Engineer: The target is a cystatin domain-containing protein from Hyloidea: MKLFVLFFTLITFCYCAVEEELIVPEVAHITGGWKALPLNSRKVINMVMLLQNTYNKNSNSLYWSKFTKVEEASVQVTNGISYRFTVIVEPTGCLKEEDFKNCKTPGFDDIPVEKCHYVLREMAPKFKPVIIGKACEQM

The starting minibinder is: SEEQRRADFLLAYADLEQYMQNYYREQVESGNAGDPAALMAELQRIFEDKADEFREYLGLDGFQVQ

Predicted complex (target, then binder):
Amino acid sequence: MKLFVLFFTLITFCYCAVEEELIVPEVAHITGGWKALPLNSRKVINMVMLLQNTYNKNSNSLYWSKFTKVEEASVQVTNGISYRFTVIVEPTGCLKEEDFKNCKTPGFDDIPVEKCHYVLREMAPKFKPVIIGKACEQM
Amino acid sequence: SEEQRRADFLLAYADLEQYMQNYYREQVESGNAGDPAALMAELQRIFEDKADEFREYLGLDGFQVQ
Repeated sequence: MKLFVLFFTLITFCYCAVEEELIVPEVAHITGGWKALPLNSRKVINMVMLLQNTYNKNSNSLYWSKFTKVEEASVQVTNGISYRFTVIVEPTGCLKEEDFKNCKTPGFDDIPVEKCHYVLREMAPKFKPVIIGKACEQM
Repeated sequence: SEEQRRADFLLAYADLEQYMQNYYREQVESGNAGDPAALMAELQRIFEDKADEFREYLGLDGFQVQ
């Protein structure tokens, strides 16, 4: 019953023993720090695609919207794994009956671009990402 | 630097490991684990996947924890 804990604890203990340095404690203010994610990383691309699909699913528009830019992405390991994204959302001229991936038609000039802030979290046991916050503003 | 990226990786790795160990212990001790061996196996799989993601974020593909 405790083998899982012992297994992980031994690994963690070995790290501490190998990396034992008196100065490292300030690097160990570990909980709470947000770290920038590379915007071209697989995780950012996949998470932004998830957000884009969710945005379009929940939208009442007849037209697709595209997430055209990621302005910020960050990750924090705390009680689970938390992510923050800031994205630019642009309307398209493609009806949702059309295939999203082939949509090249620009949106109508009178439909505003939005900037959306998202917070997602992955928690035990499944670590399935859940949107826990969304705030969008028109540009 | 690579030394800073390795330090960042090891901190995230340890924090996630501790979070998962705490979760497993809480579920087992409260009688909510269902099948504890199955829960442990799934958490280990997810932990390894998340560690690989951290390696990617930090440009540390192939960096192995001792």

Analyst: All structures and outcomes here come from computation, with nothing measured experimentally.

Engineer: The first step is L11Q, in the binder's helix 1, where Leu11 has no consistent target contact. What happens?

Analyst: It scores far above the start and becomes the template for further mutations. The binder shifts position, but Gln11 finds no consistent partner either, so the contacts don't explain the gain.

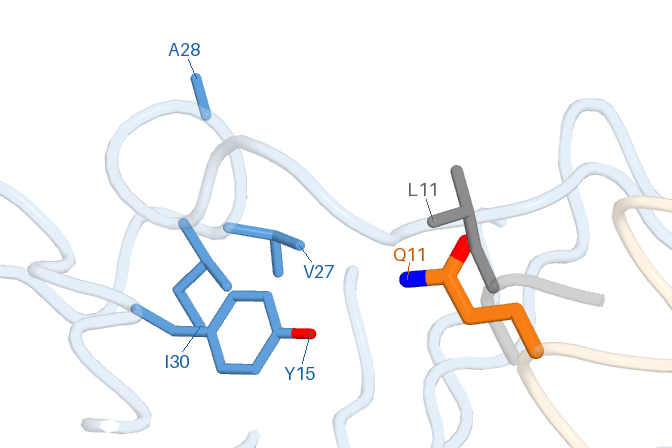
L11Q, with the old side chain gray, the new one orange, and target residues Tyr15, Val27, Ala28 and Ile30 blue. Only one of the repeated predictions is pictured each time, with dashes for its possible hydrogen bonds; the text follows the consensus of the predictions, so the two can differ.

Engineer: Binder Asp8 lies against target Lys35 and forms a salt bridge with it. What about D8P?

Analyst: That scores far below the template. Pro8 still touches the lysine, as binder Phe9 now does, but the salt bridge is gone. Losing the charge probably hurts, and proline may also distort the helix.

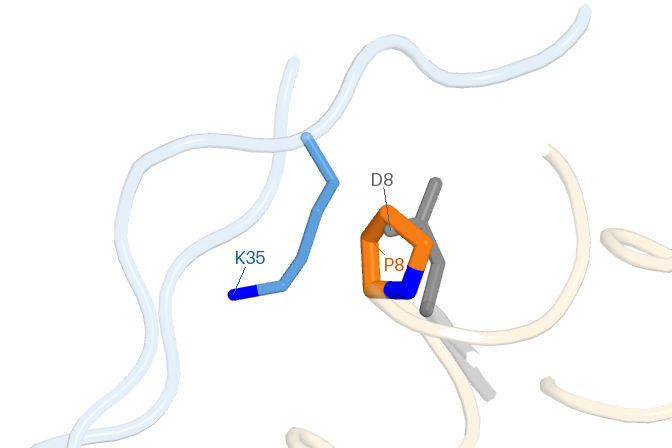
D8P beside target Lys35, with the old binder overlaid on the new pose.

Engineer: And E17R/M40A/Y57M? Binder Glu17 touches target Phe4. In helix 2, Met40 has no regular partner, while Tyr57 meets target Leu37 and Lys43.

Analyst: It scores about level, so the template stays. Arg17 loses the contact and Ala40 makes none, while Met57 keeps tyrosine's partners and adds target Ser41 and Tyr83. Gains and losses may cancel, or all may be minor.

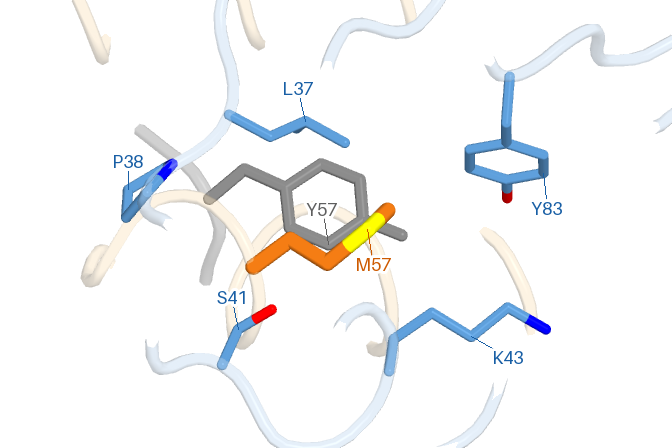
Y57M among target Leu37, Ser41, Lys43 and Tyr83.

Engineer: From the same Met40 and Tyr57, what does M40K/Y57M give?

Analyst: Another roughly level score, and no change of template. Lys40 finds no partner, and Met57 reaches the same residues as before. Methionine's wider contact brings no evident benefit in this combination.

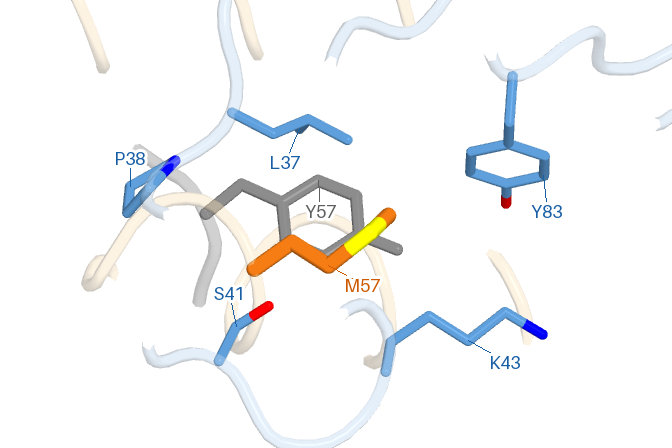
Y57M with target Leu37, Pro38, Ser41, Lys43 and Tyr83.

Engineer: Next is A12L/K50R. Binder Ala12 grazes target Val77. Binder Lys50 touches target Ile81 and Phe127 and pairs with Glu122, near the target's like-charged Lys43.

Analyst: This scores above the template and replaces it. Leu12 rests against target Lys35 and Val75. Arg50 keeps the salt bridge and trades packing against target Phe127 for a hydrogen bond to its backbone. Leucine plausibly covers nonpolar surface that alanine cannot reach, though either mutation could be responsible.

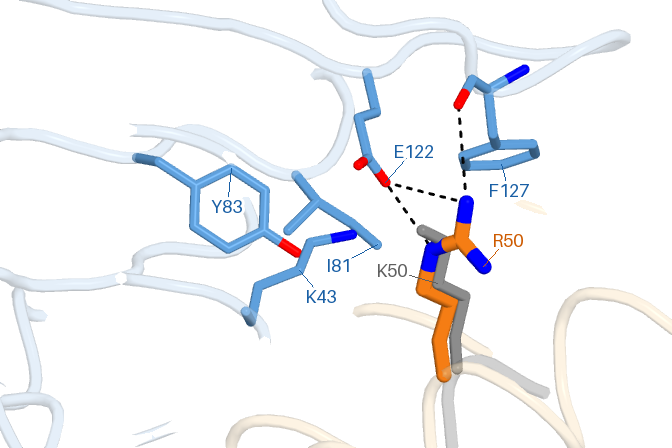
K50R among target Lys43, Ile81, Glu122 and Phe127.

Engineer: How about L16M/Y57W? Binder Leu16 sits on target Val77 and Ile81, and binder Tyr57 on target Leu37 and Lys43.

Analyst: The pair scores below the template. Met16 only brushes leucine's partners, while Trp57 adds target Val75 and Tyr83. Looser packing at 16 or the bulky ring at 57 could be the cost.

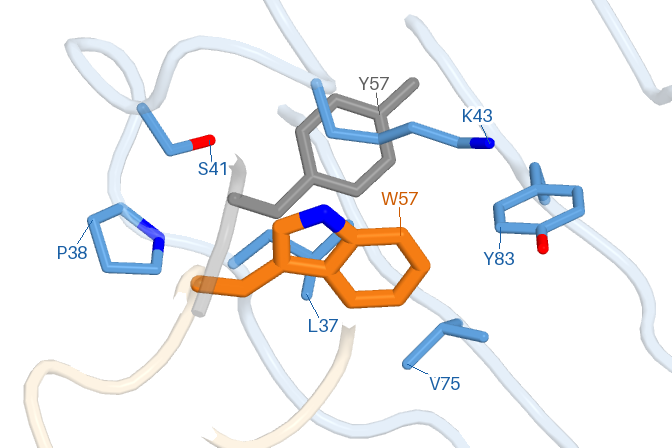
Y57W among target Leu37, Lys43, Val75 and Tyr83.

Engineer: Then comes M40A/R50K/Y57M. Binder Met40 lacks a partner, Arg50 engages target Ile81, Glu122 and Phe127, and binder Tyr57 sits as before.

Analyst: It scores above the template and is carried forward. Ala40 meets target Phe4, Lys50 retains the salt bridge, and Met57 again adds target Ser41 and Tyr83. Binder Phe54 also settles onto target Val77 and Ile81. Since earlier Y57M combinations score level, the benefit may depend on how the binder sits with Leu12 present, but no mutation is isolated.

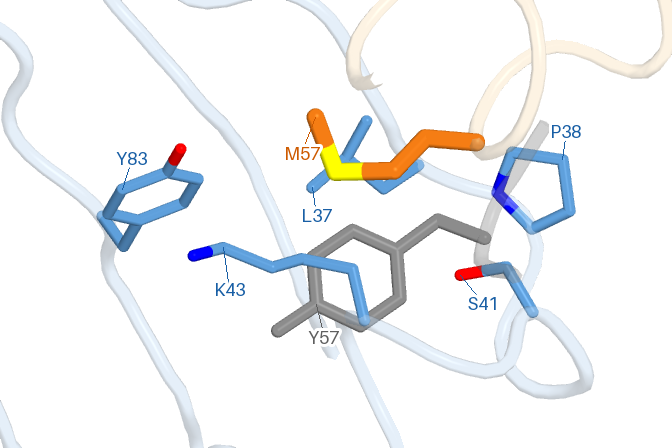
Y57M beside target Leu37, Ser41, Lys43 and Tyr83.

Engineer: With Met57 against target Leu37, Ser41, Lys43 and Tyr83, what does M57W do alone?

Analyst: It scores below the template. Trp57 exchanges target Ser41 for Val75, and binder Phe54 loses target Val77. A flexible chain seems to fit here better than a large rigid ring, consistent with L16M/Y57W.

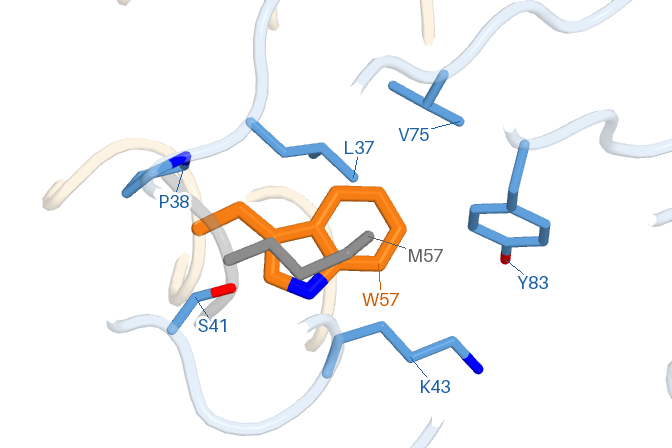
M57W among target Leu37, Ser41, Lys43, Val75 and Tyr83.

Engineer: What of L12F/Y19L? Binder Leu12 touches target Lys35 and Val75. Binder Tyr19 lies against target Asn79, Gly80, Ala124 and Phe127, hydrogen bonding to the Ala124 backbone.

Analyst: The score falls below the template's. Phe12 moves to target Val77 and Ile81, and Leu19 loses both the packing and the bond with Ala124. That lost anchor is a likely cause, though phenylalanine's bulk may contribute.

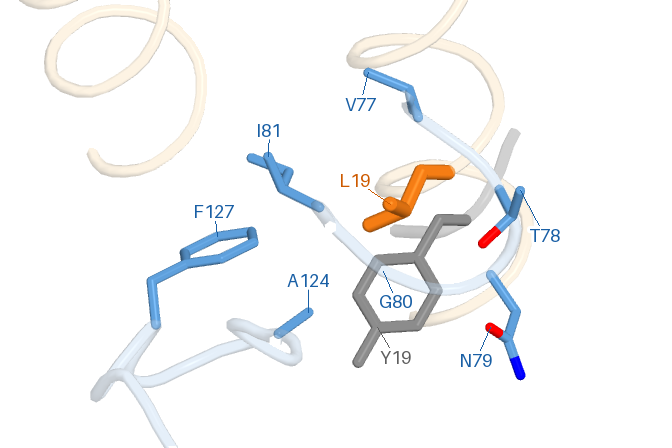
Y19L near target Asn79, Gly80, Ala124 and Phe127.

Engineer: Binder Leu43 makes no lasting contact. How does L43Y fare?

Analyst: About even with the template, which stays. Tyr43 just skims target Pro125, probably too lightly to matter.

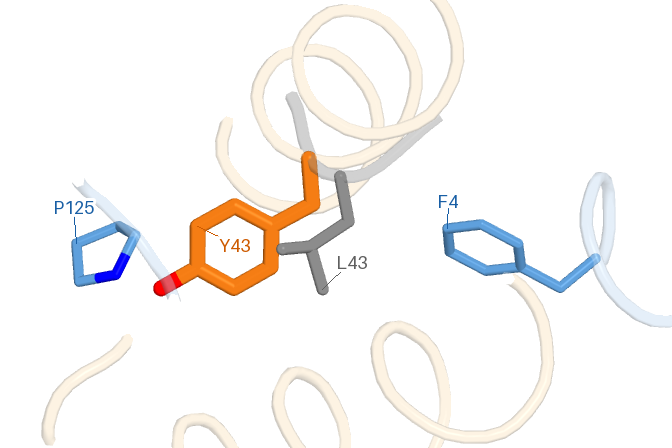
L43Y with target Phe4 and Pro125.

Engineer: Y19F removes only the hydroxyl that bonds to target Ala124. What follows?

Analyst: A score below the template. Phe19 keeps all of tyrosine's packing partners but cannot form the hydrogen bond. This suggests that the bond itself matters, perhaps by fixing the ring against the target's loop.

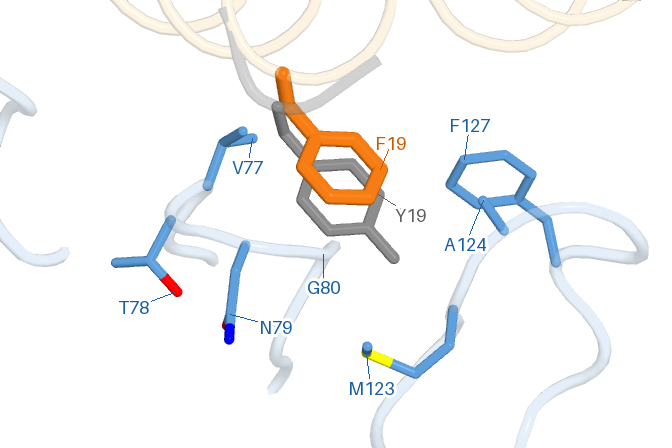
Y19F near target Asn79, Gly80, Ala124 and Phe127.

Engineer: And E17K/Y24F? Binder Glu17 now brushes target Phe7, Phe8 and Ile11, while binder Tyr24 has no stable contact.

Analyst: It scores about the same and isn't kept. Neither new residue holds a target contact. With no salt bridge to the target at 17, reversing the charge presumably costs little.

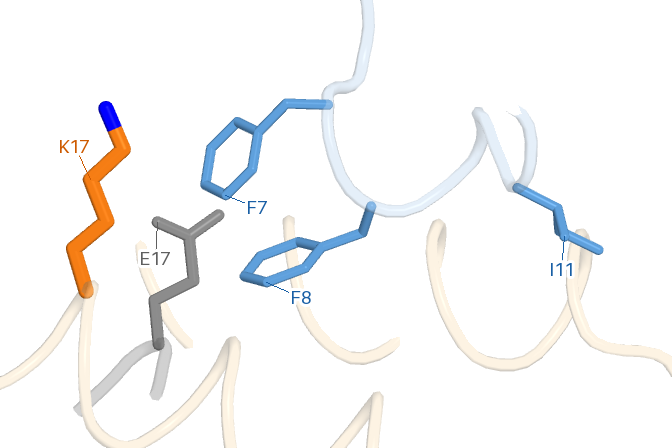
E17K with target Phe7, Phe8 and Ile11.

Engineer: Binder Glu48 has no regular target partner either. What does E48L change?

Analyst: The score is essentially unchanged, and the template stays. Leu48 is also unengaged, so its nonpolar side chain apparently has no target surface to cover.

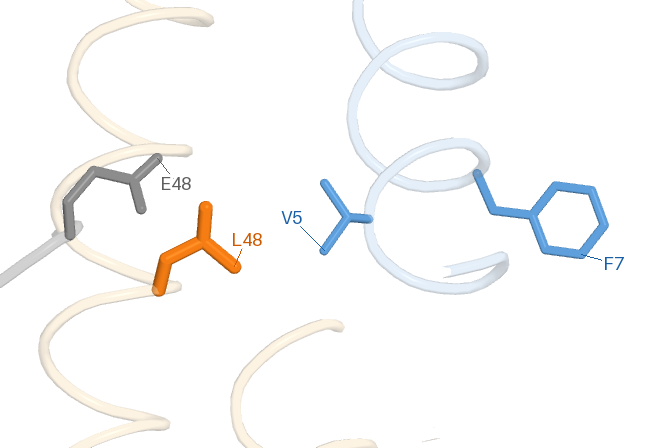
E48L with target Val5 and Phe7.

Engineer: Next is Q11Y/L43W/L58I. Binder Gln11 by now touches target Gly32 and Lys35. Binder Leu43 has no partner, and Leu58 grazes target Ala36, Leu37 and Pro38.

Analyst: This step scores far below the template. Tyr11 loses Gly32, Trp43 finds no partner, and Ile58 skims only Leu37 and Pro38. Binder Asp15 also loses its hydrogen bond to target His29, and binder Leu16 leaves target Val77. A large ring at 11 may displace helix 1, but the other mutations could share the blame.

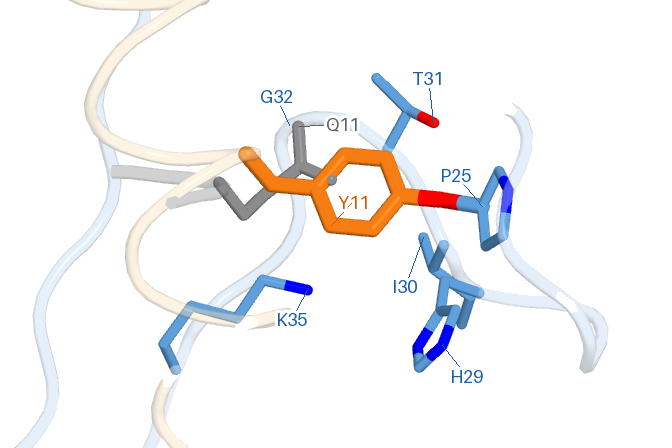
Q11Y among target His29, Thr31, Gly32 and Lys35.

Engineer: What about Y24F alone, at the binder's unengaged Tyr24?

Analyst: It scores on a par with the template and isn't adopted. Phe24 makes no firm contact, so this hydroxyl seems dispensable, unlike that of binder Tyr19.

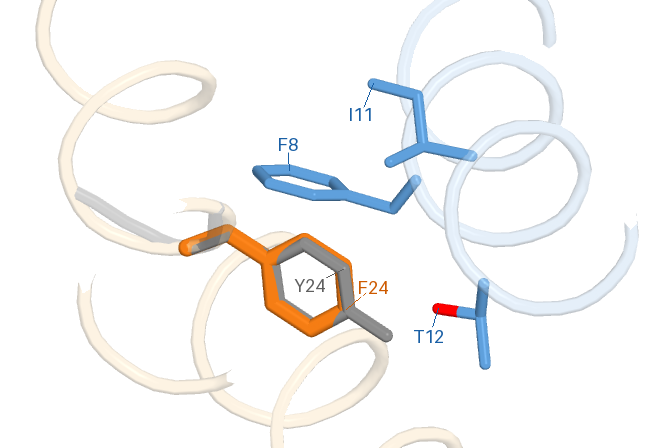
Y24F with target Phe8, Ile11 and Thr12, the old binder overlaid on the new pose.

Engineer: Binder Gln44 rests on target Phe7. How does Q44N compare?

Analyst: Roughly level, leaving the template in place. The shorter Asn44 meets target Phe8 instead, apparently an even trade.

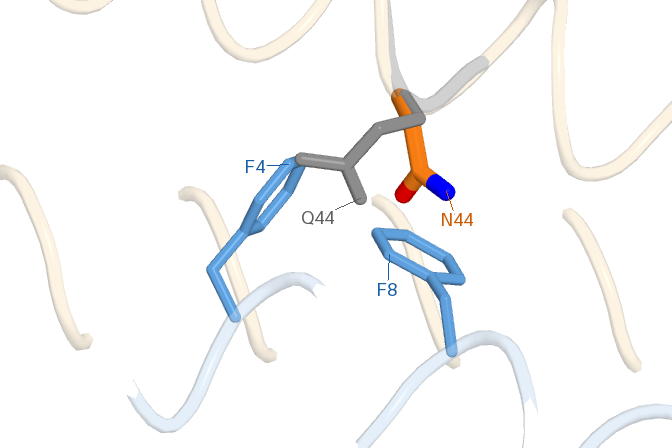
Q44N with target Phe4 and Phe8, the old binder overlaid on the new pose.

Engineer: Which design comes out best overall?

Analyst: The one carrying L11Q/A12L/M40A/Y57M, which scores far above the start and has a confidently predicted interface: SEEQRRADFLQLYADLEQYMQNYYREQVESGNAGDPAALAAELQRIFEDKADEFREMLGLDGFQVQ

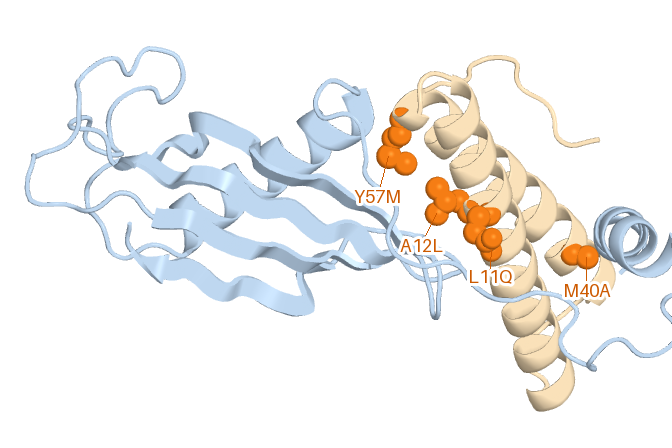
The final complex, with the target pale blue, the binder pale orange, and side chains that differ from the start as orange spheres.

Engineer: So what does this target want from a binder?

Analyst: The predictions favor a nonpolar center, with binder Leu12, Leu16 and Phe54 covering the target's strand residues Val75, Val77 and Ile81. Binder Met20 and Ile46 meet target Phe127, and a flexible methionine at binder position 57 lies against target Leu37 and Tyr83, though it scores higher than tyrosine only in one combination.

Around that center they favor polar anchors, most clearly tyrosine at 19 for its bond to the target's Ala124 backbone. Glutamine is preferred to leucine at 11. Binder Asp8, Asp15 and Lys50 pair with target Lys35, His29 and Glu122 respectively, although Asp15, like Met20, Ile46 and Phe54, is never varied.

The mutations at binder positions 17, 24, 44 and 48 appear to matter little. For predicted binding, avoid proline at 8, losing the hydroxyl at 19 and tryptophan at 57, and be wary of aromatic rings at 11 and 12 or methionine at 16, which appear only in combinations that score below the template.